# Reading an Interface Through Mutations: A Minibinder Against a PucR Family Regulator

The target is a PucR family transcriptional regulator from Acidimicrobiia bacterium; the sequence shown may be one domain of it.

Target sequence: MLGGIIEYDERKDGRLLETLRVYFEANCSQQDAADQLFVHHKTVRYRLTRIEELSGLDLSKHEDRINLDLALKVQSVMDVLAAGV

Starting binder, the parent sequence at the outset: MKSIADEIKEKIYEKFEPFGEALEEAKGDVGFEEVLKAAEKDYEAFSELMDKFLEKILEKAKQ

In silico complex, binder last:
Amino acid sequence: MLGGIIEYDERKDGRLLETLRVYFEANCSQQDAADQLFVHHKTVRYRLTRIEELSGLDLSKHEDRINLDLALKVQSVMDVLAAGV
Amino acid sequence: MKSIADEIKEKIYEKFEPFGEALEEAKGDVGFEEVLKAAEKDYEAFSELMDKFLEKILEKAKQ
């Protein structure tokens, strides 16, 4: 689910994961996410489209938003545990 | 067909299996059933409650 996004960000020096995190924090508002990231709204739209392509999920569907948000939250906790343990 | 609640349970149990004591303590401290109920129709409530639940797992795992 997140593997393709992580790989893309590493290989392309991308900001897909950060964009996704901010998008969820902005209550799924592309404009609010763009404002917080200091980018154009079209940049957020492009990145979210790439996220959907790489994850195989559809952000317009409630269950897919839940699953992707969950995956992101779990990854963040696992990263902290790996760094601090 | 799996429910969204079942999918959430499976992901949590799979990822936090190495931290089983922390997981069980977090389930006792935070209303895990409320997290699962919110996931069905209330994205904003789910997001907030899941953050709290995961923070409890992290807190217990550091002990």

Every structure and every binding outcome below is computed; none has been measured in an experiment.

## F16M+L54D

Both mutations fall on binder helices. F16, on helix 1, packs against the target's V74, V77 and M78; L54, on helix 4, covers K73 and V77. Relative to the parent sequence, the double mutant is predicted to bind far worse. The model gives no trustworthy pose, so no new contacts can be read. A likely reason is the charge that L54D brings to a greasy patch, though F16M may contribute. The parent sequence stays.

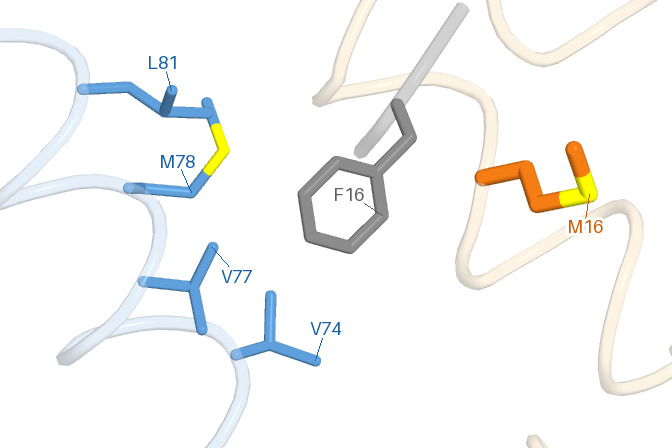
Close-up of F16M, with the old side chain in gray, the new one in orange and the target's V74, V77, M78 and L81 in blue. These views use one predicted model apiece and draw its polar contacts as dashes; the description keeps to bonds found in a majority of the models.

## I12K+Y43I

I12, on helix 1, only grazes the target's L70 and V74. Y43, on helix 4, packs against F24, C28, I66 and D69 and also hydrogen-bonds to D69. The predicted effect of I12K+Y43I on binding is strongly negative. The modelled complex is too uncertain to show what replaces these contacts. Isoleucine has neither the ring nor the hydroxyl of tyrosine, which may matter here, but the pair cannot be separated. The parent sequence is unchanged.

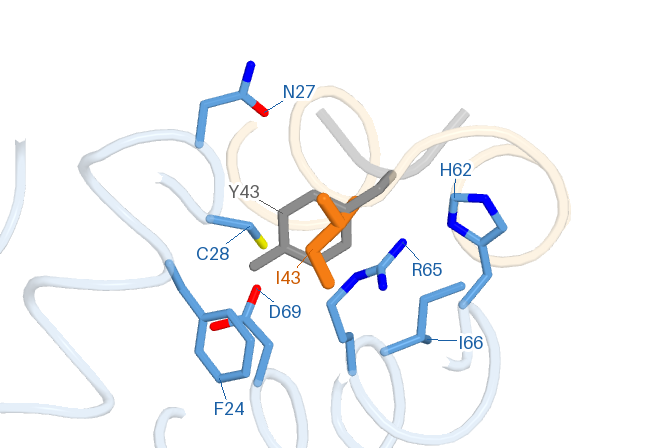
Close-up of Y43I beside the target's F24, N27, C28, H62, R65, I66 and D69.

## K11R+E40D

K11, on helix 1, lies against the target's L70. E40, on helix 3, reaches H62 through a backbone hydrogen bond. After K11R+E40D, the binder is predicted to bind about as before. R11 keeps L70 and adds hydrogen bonds to N67, both side chain and backbone, while D40 keeps its backbone bond to H62. Elsewhere, the binder's E44 now touches N27. Both changes preserve charge, which probably explains the mild result; why the added bonds bring no predicted gain is unclear. Neither mutation is carried forward.

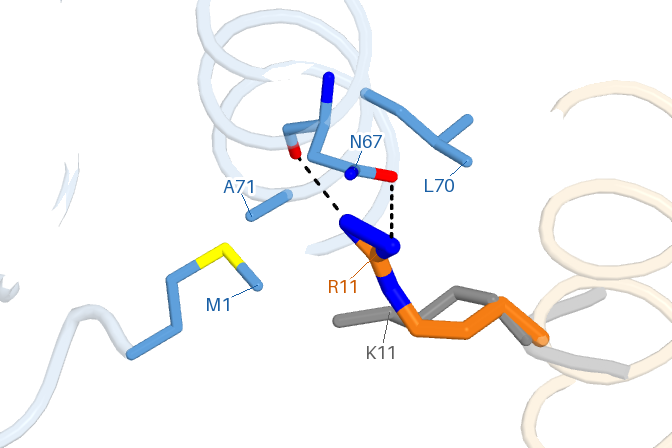
Close-up of K11R beside the target's M1, N67, L70 and A71.

## I8V+Y43F

I8, on helix 1, packs against the target's I66 and L70. Y43 has the contacts described above, including its hydrogen bond to D69. Relative to the parent sequence, I8V+Y43F is predicted to bind far better. V8 keeps only L70, while F43 gives up the hydrogen bond, keeps its packing and adds R65. The binder's K41 gains a backbone hydrogen bond to H62, E44 touches N27, and F46 reaches D69. Losing a polar hydroxyl from a largely packed site plausibly helps, but I8V is not tested separately. Both mutations enter the new parent sequence.

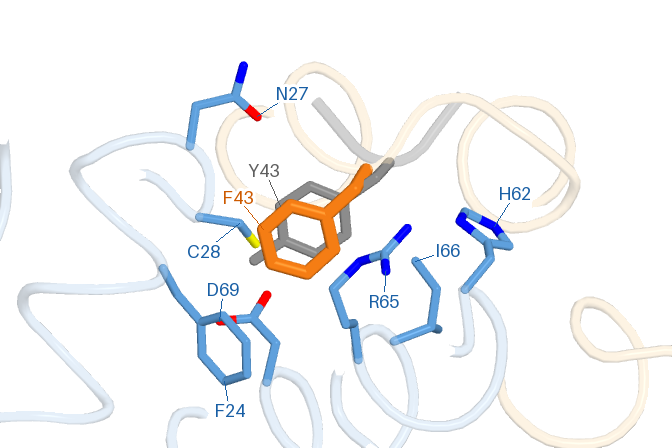
Close-up of Y43F beside the target's F24, N27, C28, H62, R65, I66 and D69.

## A39Y+F43Y

A39, on helix 3, makes a backbone hydrogen bond to the target's H62. F43 now packs against F24, C28, R65, I66 and D69. The predicted effect of A39Y+F43Y on binding is strongly negative. No dependable arrangement emerges at either position. F43Y restores the starting residue, so the bulk of tyrosine in place of the small A39 is a plausible added burden. The parent sequence, with V8 and F43, stands.

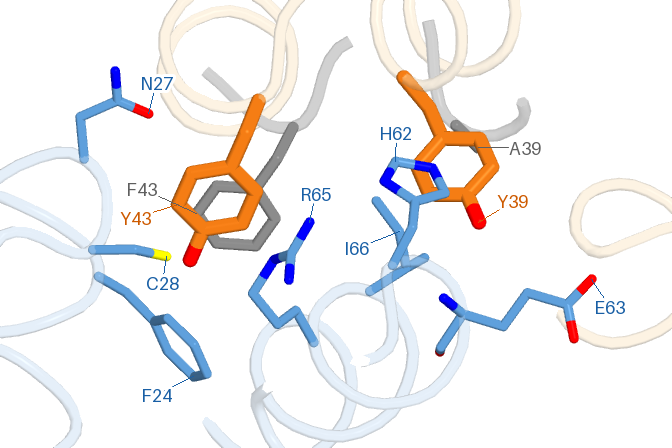
Close-up of A39Y and F43Y beside the target's F24, N27, C28, H62, E63, R65 and I66.

## F19P+F43L

F19, in a binder loop, packs against the target's L81, and F43 sits in the pocket around I66. After F19P+F43L, the binder is predicted to bind far more loosely. The model cannot place the mutant with confidence. Proline removes an aromatic side chain and restricts the backbone, while leucine lacks a ring; either change could be responsible. The parent sequence is kept.

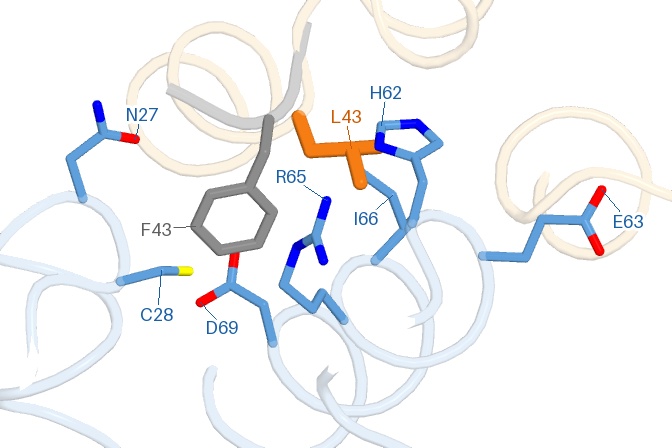
Close-up of F43L beside the target's N27, C28, H62, E63, R65, I66 and D69.

## F43L+D51Y

F43L returns with a different partner. D51, on helix 4, packs against the target's K73 and forms a salt bridge with it; F43 has its usual five neighbors. Relative to the parent sequence, F43L+D51Y is predicted to bind far worse. Again the contacts are unresolved. Tyrosine cannot supply the negative charge that pairs with K73, a likely part of the loss, alongside whatever F43L costs. Neither mutation is kept.

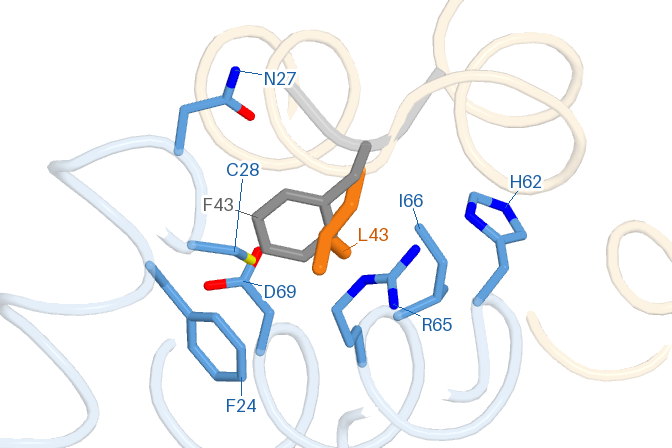
Close-up of F43L beside the target's F24, N27, C28, H62, R65, I66 and D69.

## F19Y+E44M

F19 packs against the target's L81. E44, on helix 4, both hydrogen-bonds to and packs against N27. The predicted effect of F19Y+E44M on binding is roughly neutral. Y19 still covers L81, and M44 still packs against N27 but loses the hydrogen bond. Tyrosine keeps the aromatic ring, which probably accounts for the preserved contact. The parent sequence does not change.

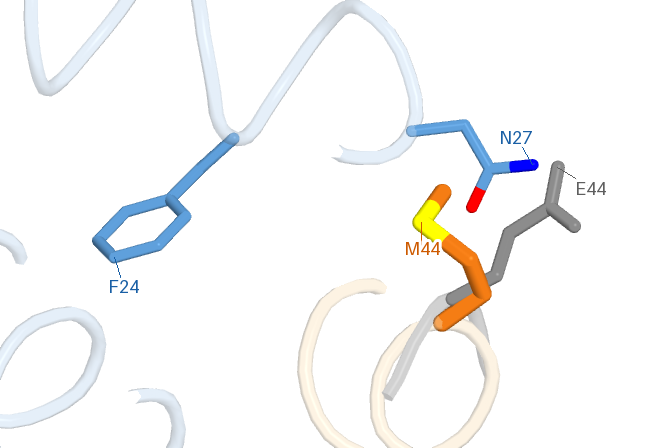
Close-up of E44M beside the target's F24 and N27.

## F46E+L54A

F46, on helix 4, packs against the target's I66 and D69, and L54 covers K73 and V77. After F46E+L54A, the binder is predicted to bind far more loosely. The modelled pose is unreliable, so the new contacts remain unknown. Glutamate would put a negative charge near the acidic D69, a probable source of repulsion, while alanine offers less surface than leucine. The parent sequence remains.

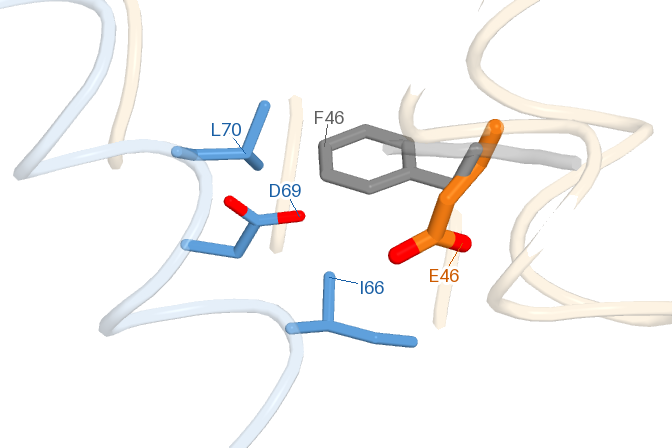
Close-up of F46E beside the target's I66, D69 and L70.

## F43D+M50G

F43 fills its pocket, and M50, also on helix 4, packs against the target's L70 and K73. Relative to the parent sequence, F43D+M50G is predicted to bind far worse. This time the contacts are visible: D43 forms a salt bridge with R65 and a hydrogen bond to H62, but its packing is gone. G50 merely grazes K73. The binder's S47 loses its side-chain hydrogen bonds to D69 and K73, gaining one to K73 through its own backbone, and L54 shifts from V77 to V74. The new polar bonds probably do not repay the lost hydrophobic contact. The parent sequence stays in place.

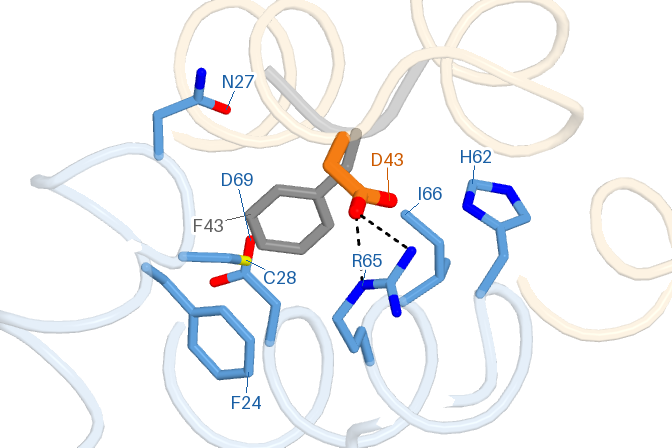
Close-up of F43D beside the target's F24, N27, C28, H62, R65, I66 and D69.

## F46P+L54F

F46 touches the target's I66 and D69; L54 touches K73 and V77. The predicted effect of F46P+L54F on binding is strongly negative. The model offers no reliable view of the altered contacts. Proline fits poorly within a helix, a likely cause, though the larger ring at position 54 could also interfere. Both mutations are dropped.

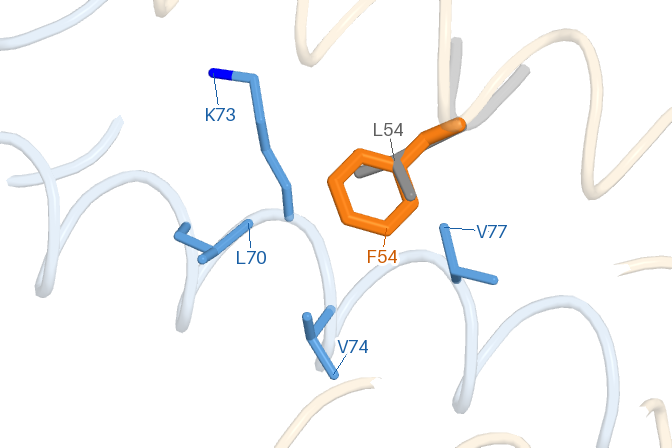
Close-up of L54F beside the target's L70, K73, V74 and V77.

## F16R+E40Q

F16 packs against the target's V74, V77 and M78, while E40 holds H62 through its backbone. After F16R+E40Q, the binder is predicted to bind far more loosely. No pose is clear enough to interpret. Arginine places a positive charge among hydrophobic target residues, the more obvious problem, although E40Q is not cleared of blame. The parent sequence is retained.

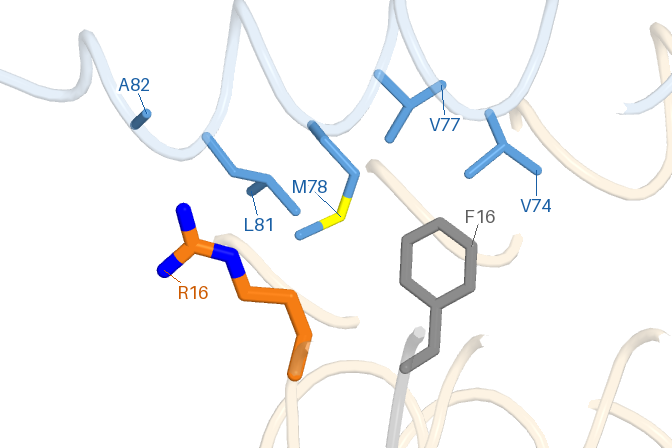
Close-up of F16R beside the target's V74, V77, M78, L81 and A82.

## I4N+D51W

I4, on helix 1, packs against the target's E63 and I66. D51 holds K73 by packing and a salt bridge. Relative to the parent sequence, I4N+D51W is predicted to bind far worse. The resulting interface cannot be modelled confidently. Asparagine is polar where isoleucine was greasy, and tryptophan lacks the charge that pairs with K73; both probably hurt. The parent sequence is unaltered.

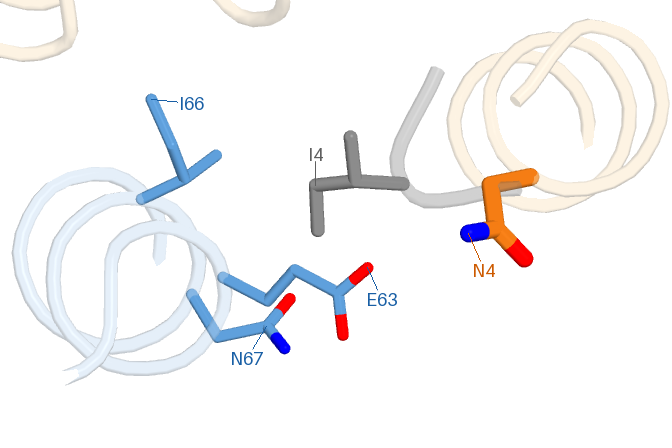
Close-up of I4N beside the target's E63, I66 and N67.

## D42G+E44D

D42, in a loop, only brushes the target's H62; E44 hydrogen-bonds to and packs against N27. The predicted effect of D42G+E44D on binding is negative. G42 still brushes H62, and D44 keeps both contacts with N27. The losses lie nearby: the backbone hydrogen bonds from the binder's E40 and K41 to H62 disappear, and F43 no longer packs against I66. Glycine's flexibility may loosen this segment. Neither mutation is adopted.

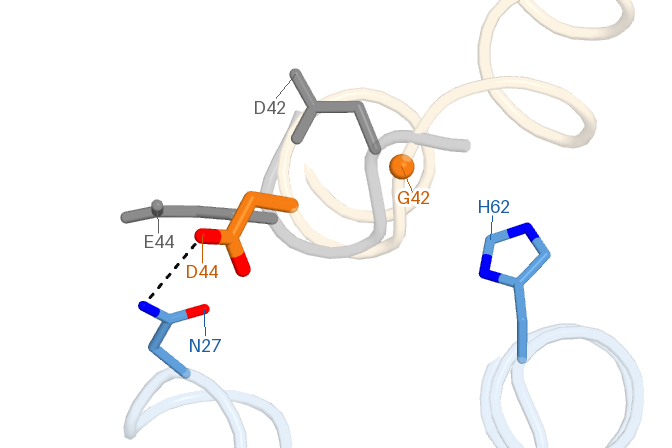
Close-up of D42G and E44D beside the target's N27 and H62.

## K11F+F43S

K11 packs against the target's L70, and F43 against its five neighbors. After K11F+F43S, the binder is predicted to bind more loosely. F11 broadens its packing to L70, A71 and V74, but S43 hardly meets H62, R65 and I66. The binder's L54 gains V74, while K41 loses its backbone bond to H62. Small, polar serine probably leaves the pocket underfilled, and the extra packing at position 11 does not compensate. The parent sequence holds.

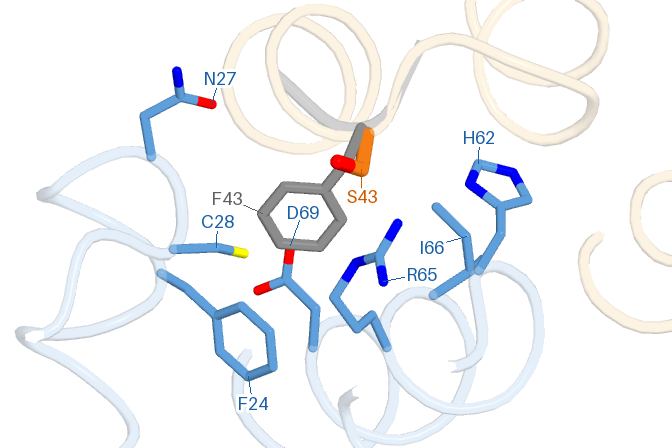
Close-up of F43S beside the target's F24, N27, C28, H62, R65, I66 and D69.

## F43K+D51Q

F43 packs in its pocket, and D51 pairs with the target's K73. Relative to the parent sequence, F43K+D51Q is predicted to bind far worse. The new contacts cannot be read with confidence. Lysine brings positive charge near R65, and glutamine is neutral opposite K73, so both changes plausibly weaken the electrostatics. The parent sequence persists.

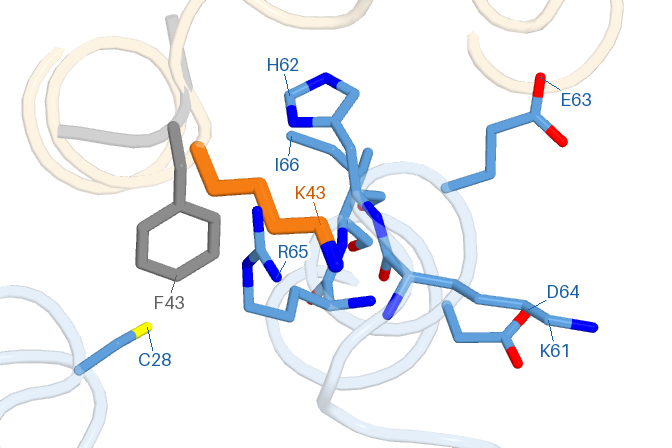
Close-up of F43K beside the target's C28, K61, H62, E63, D64, R65 and I66.

## K41L+F43I

K41, on helix 3, makes a backbone hydrogen bond to the target's H62; F43 packs as before. The predicted effect of K41L+F43I on binding is negative. I43 retains all five packing partners, yet L41 only skims H62, and the backbone bonds from positions 40 and 41 vanish. The binder's E7 also lies near E63, a like charge. Loss of the aromatic ring may matter, but the missing H62 bonds are an equally plausible cause. Neither mutation is carried forward.

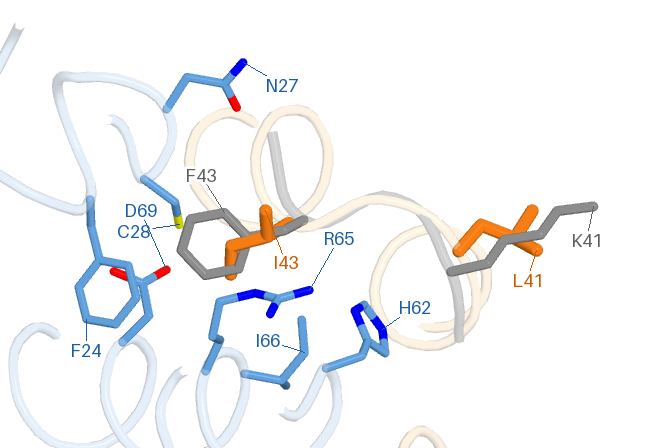
Close-up of K41L and F43I beside the target's F24, N27, C28, H62, R65, I66 and D69.

## E7K+F19Y

E7, on helix 1, hydrogen-bonds to the target's N67, and F19 packs against L81. After E7K+F19Y, the binder is predicted to bind more tightly. K7 exchanges the N67 bond for a salt bridge with E63, while Y19 stays against L81. Opposite charges at position 7 probably help; F19Y was roughly neutral alongside E44M, but its share here is not isolated. Both mutations join the parent sequence.

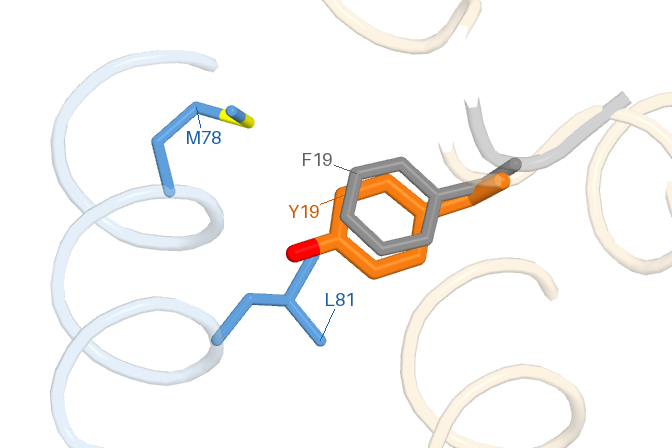
Close-up of F19Y beside the target's M78 and L81.

## The final design

The overall best design carries E7K, I8V, F19Y and Y43F, and is predicted to bind far better than the starting binder.

Final binder sequence: MKSIADKVKEKIYEKFEPYGEALEEAKGDVGFEEVLKAAEKDFEAFSELMDKFLEKILEKAKQ

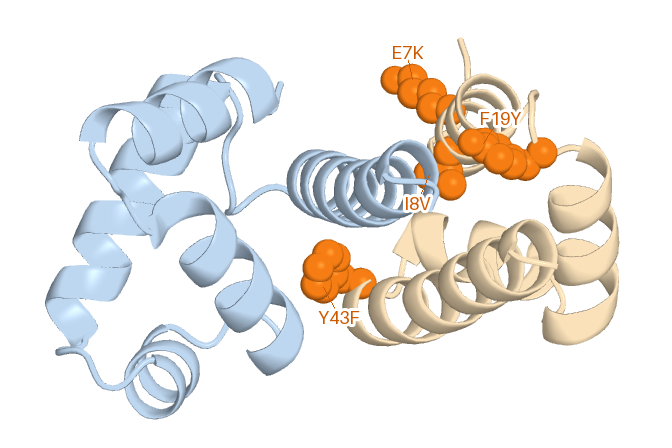
The whole final complex, with the target in pale blue, the binder in pale orange and the side chains that differ from the start as orange spheres.

## What this target wants from a binder

The predictions favor a hydrophobic face flanked by matched charges. Position 43 is the most thoroughly explored: phenylalanine is favored in the pocket formed by F24, C28, R65, I66 and D69, while every mutant replacing it with Y, L, I, S, D or K is predicted to be weaker. Each had a partner mutation, so the individual costs remain uncertain.

F16, F46, M50 and L54 extend the greasy surface along I66, L70, K73, V74, V77 and M78. Charge, proline or lost bulk there is best avoided, with the same caution about paired changes. Position 19 appears to accept either F or Y against L81.

Charge should complement the target: lysine at 7 faces E63, and aspartate at 51 faces K73. Position 11 tolerates lysine or arginine, and position 44 seems forgiving of methionine. Finally, the predictions favor preserving the backbone bonds from positions 39 to 41 to H62, since mutants that lose them tend to fare worse, though never through that loss alone.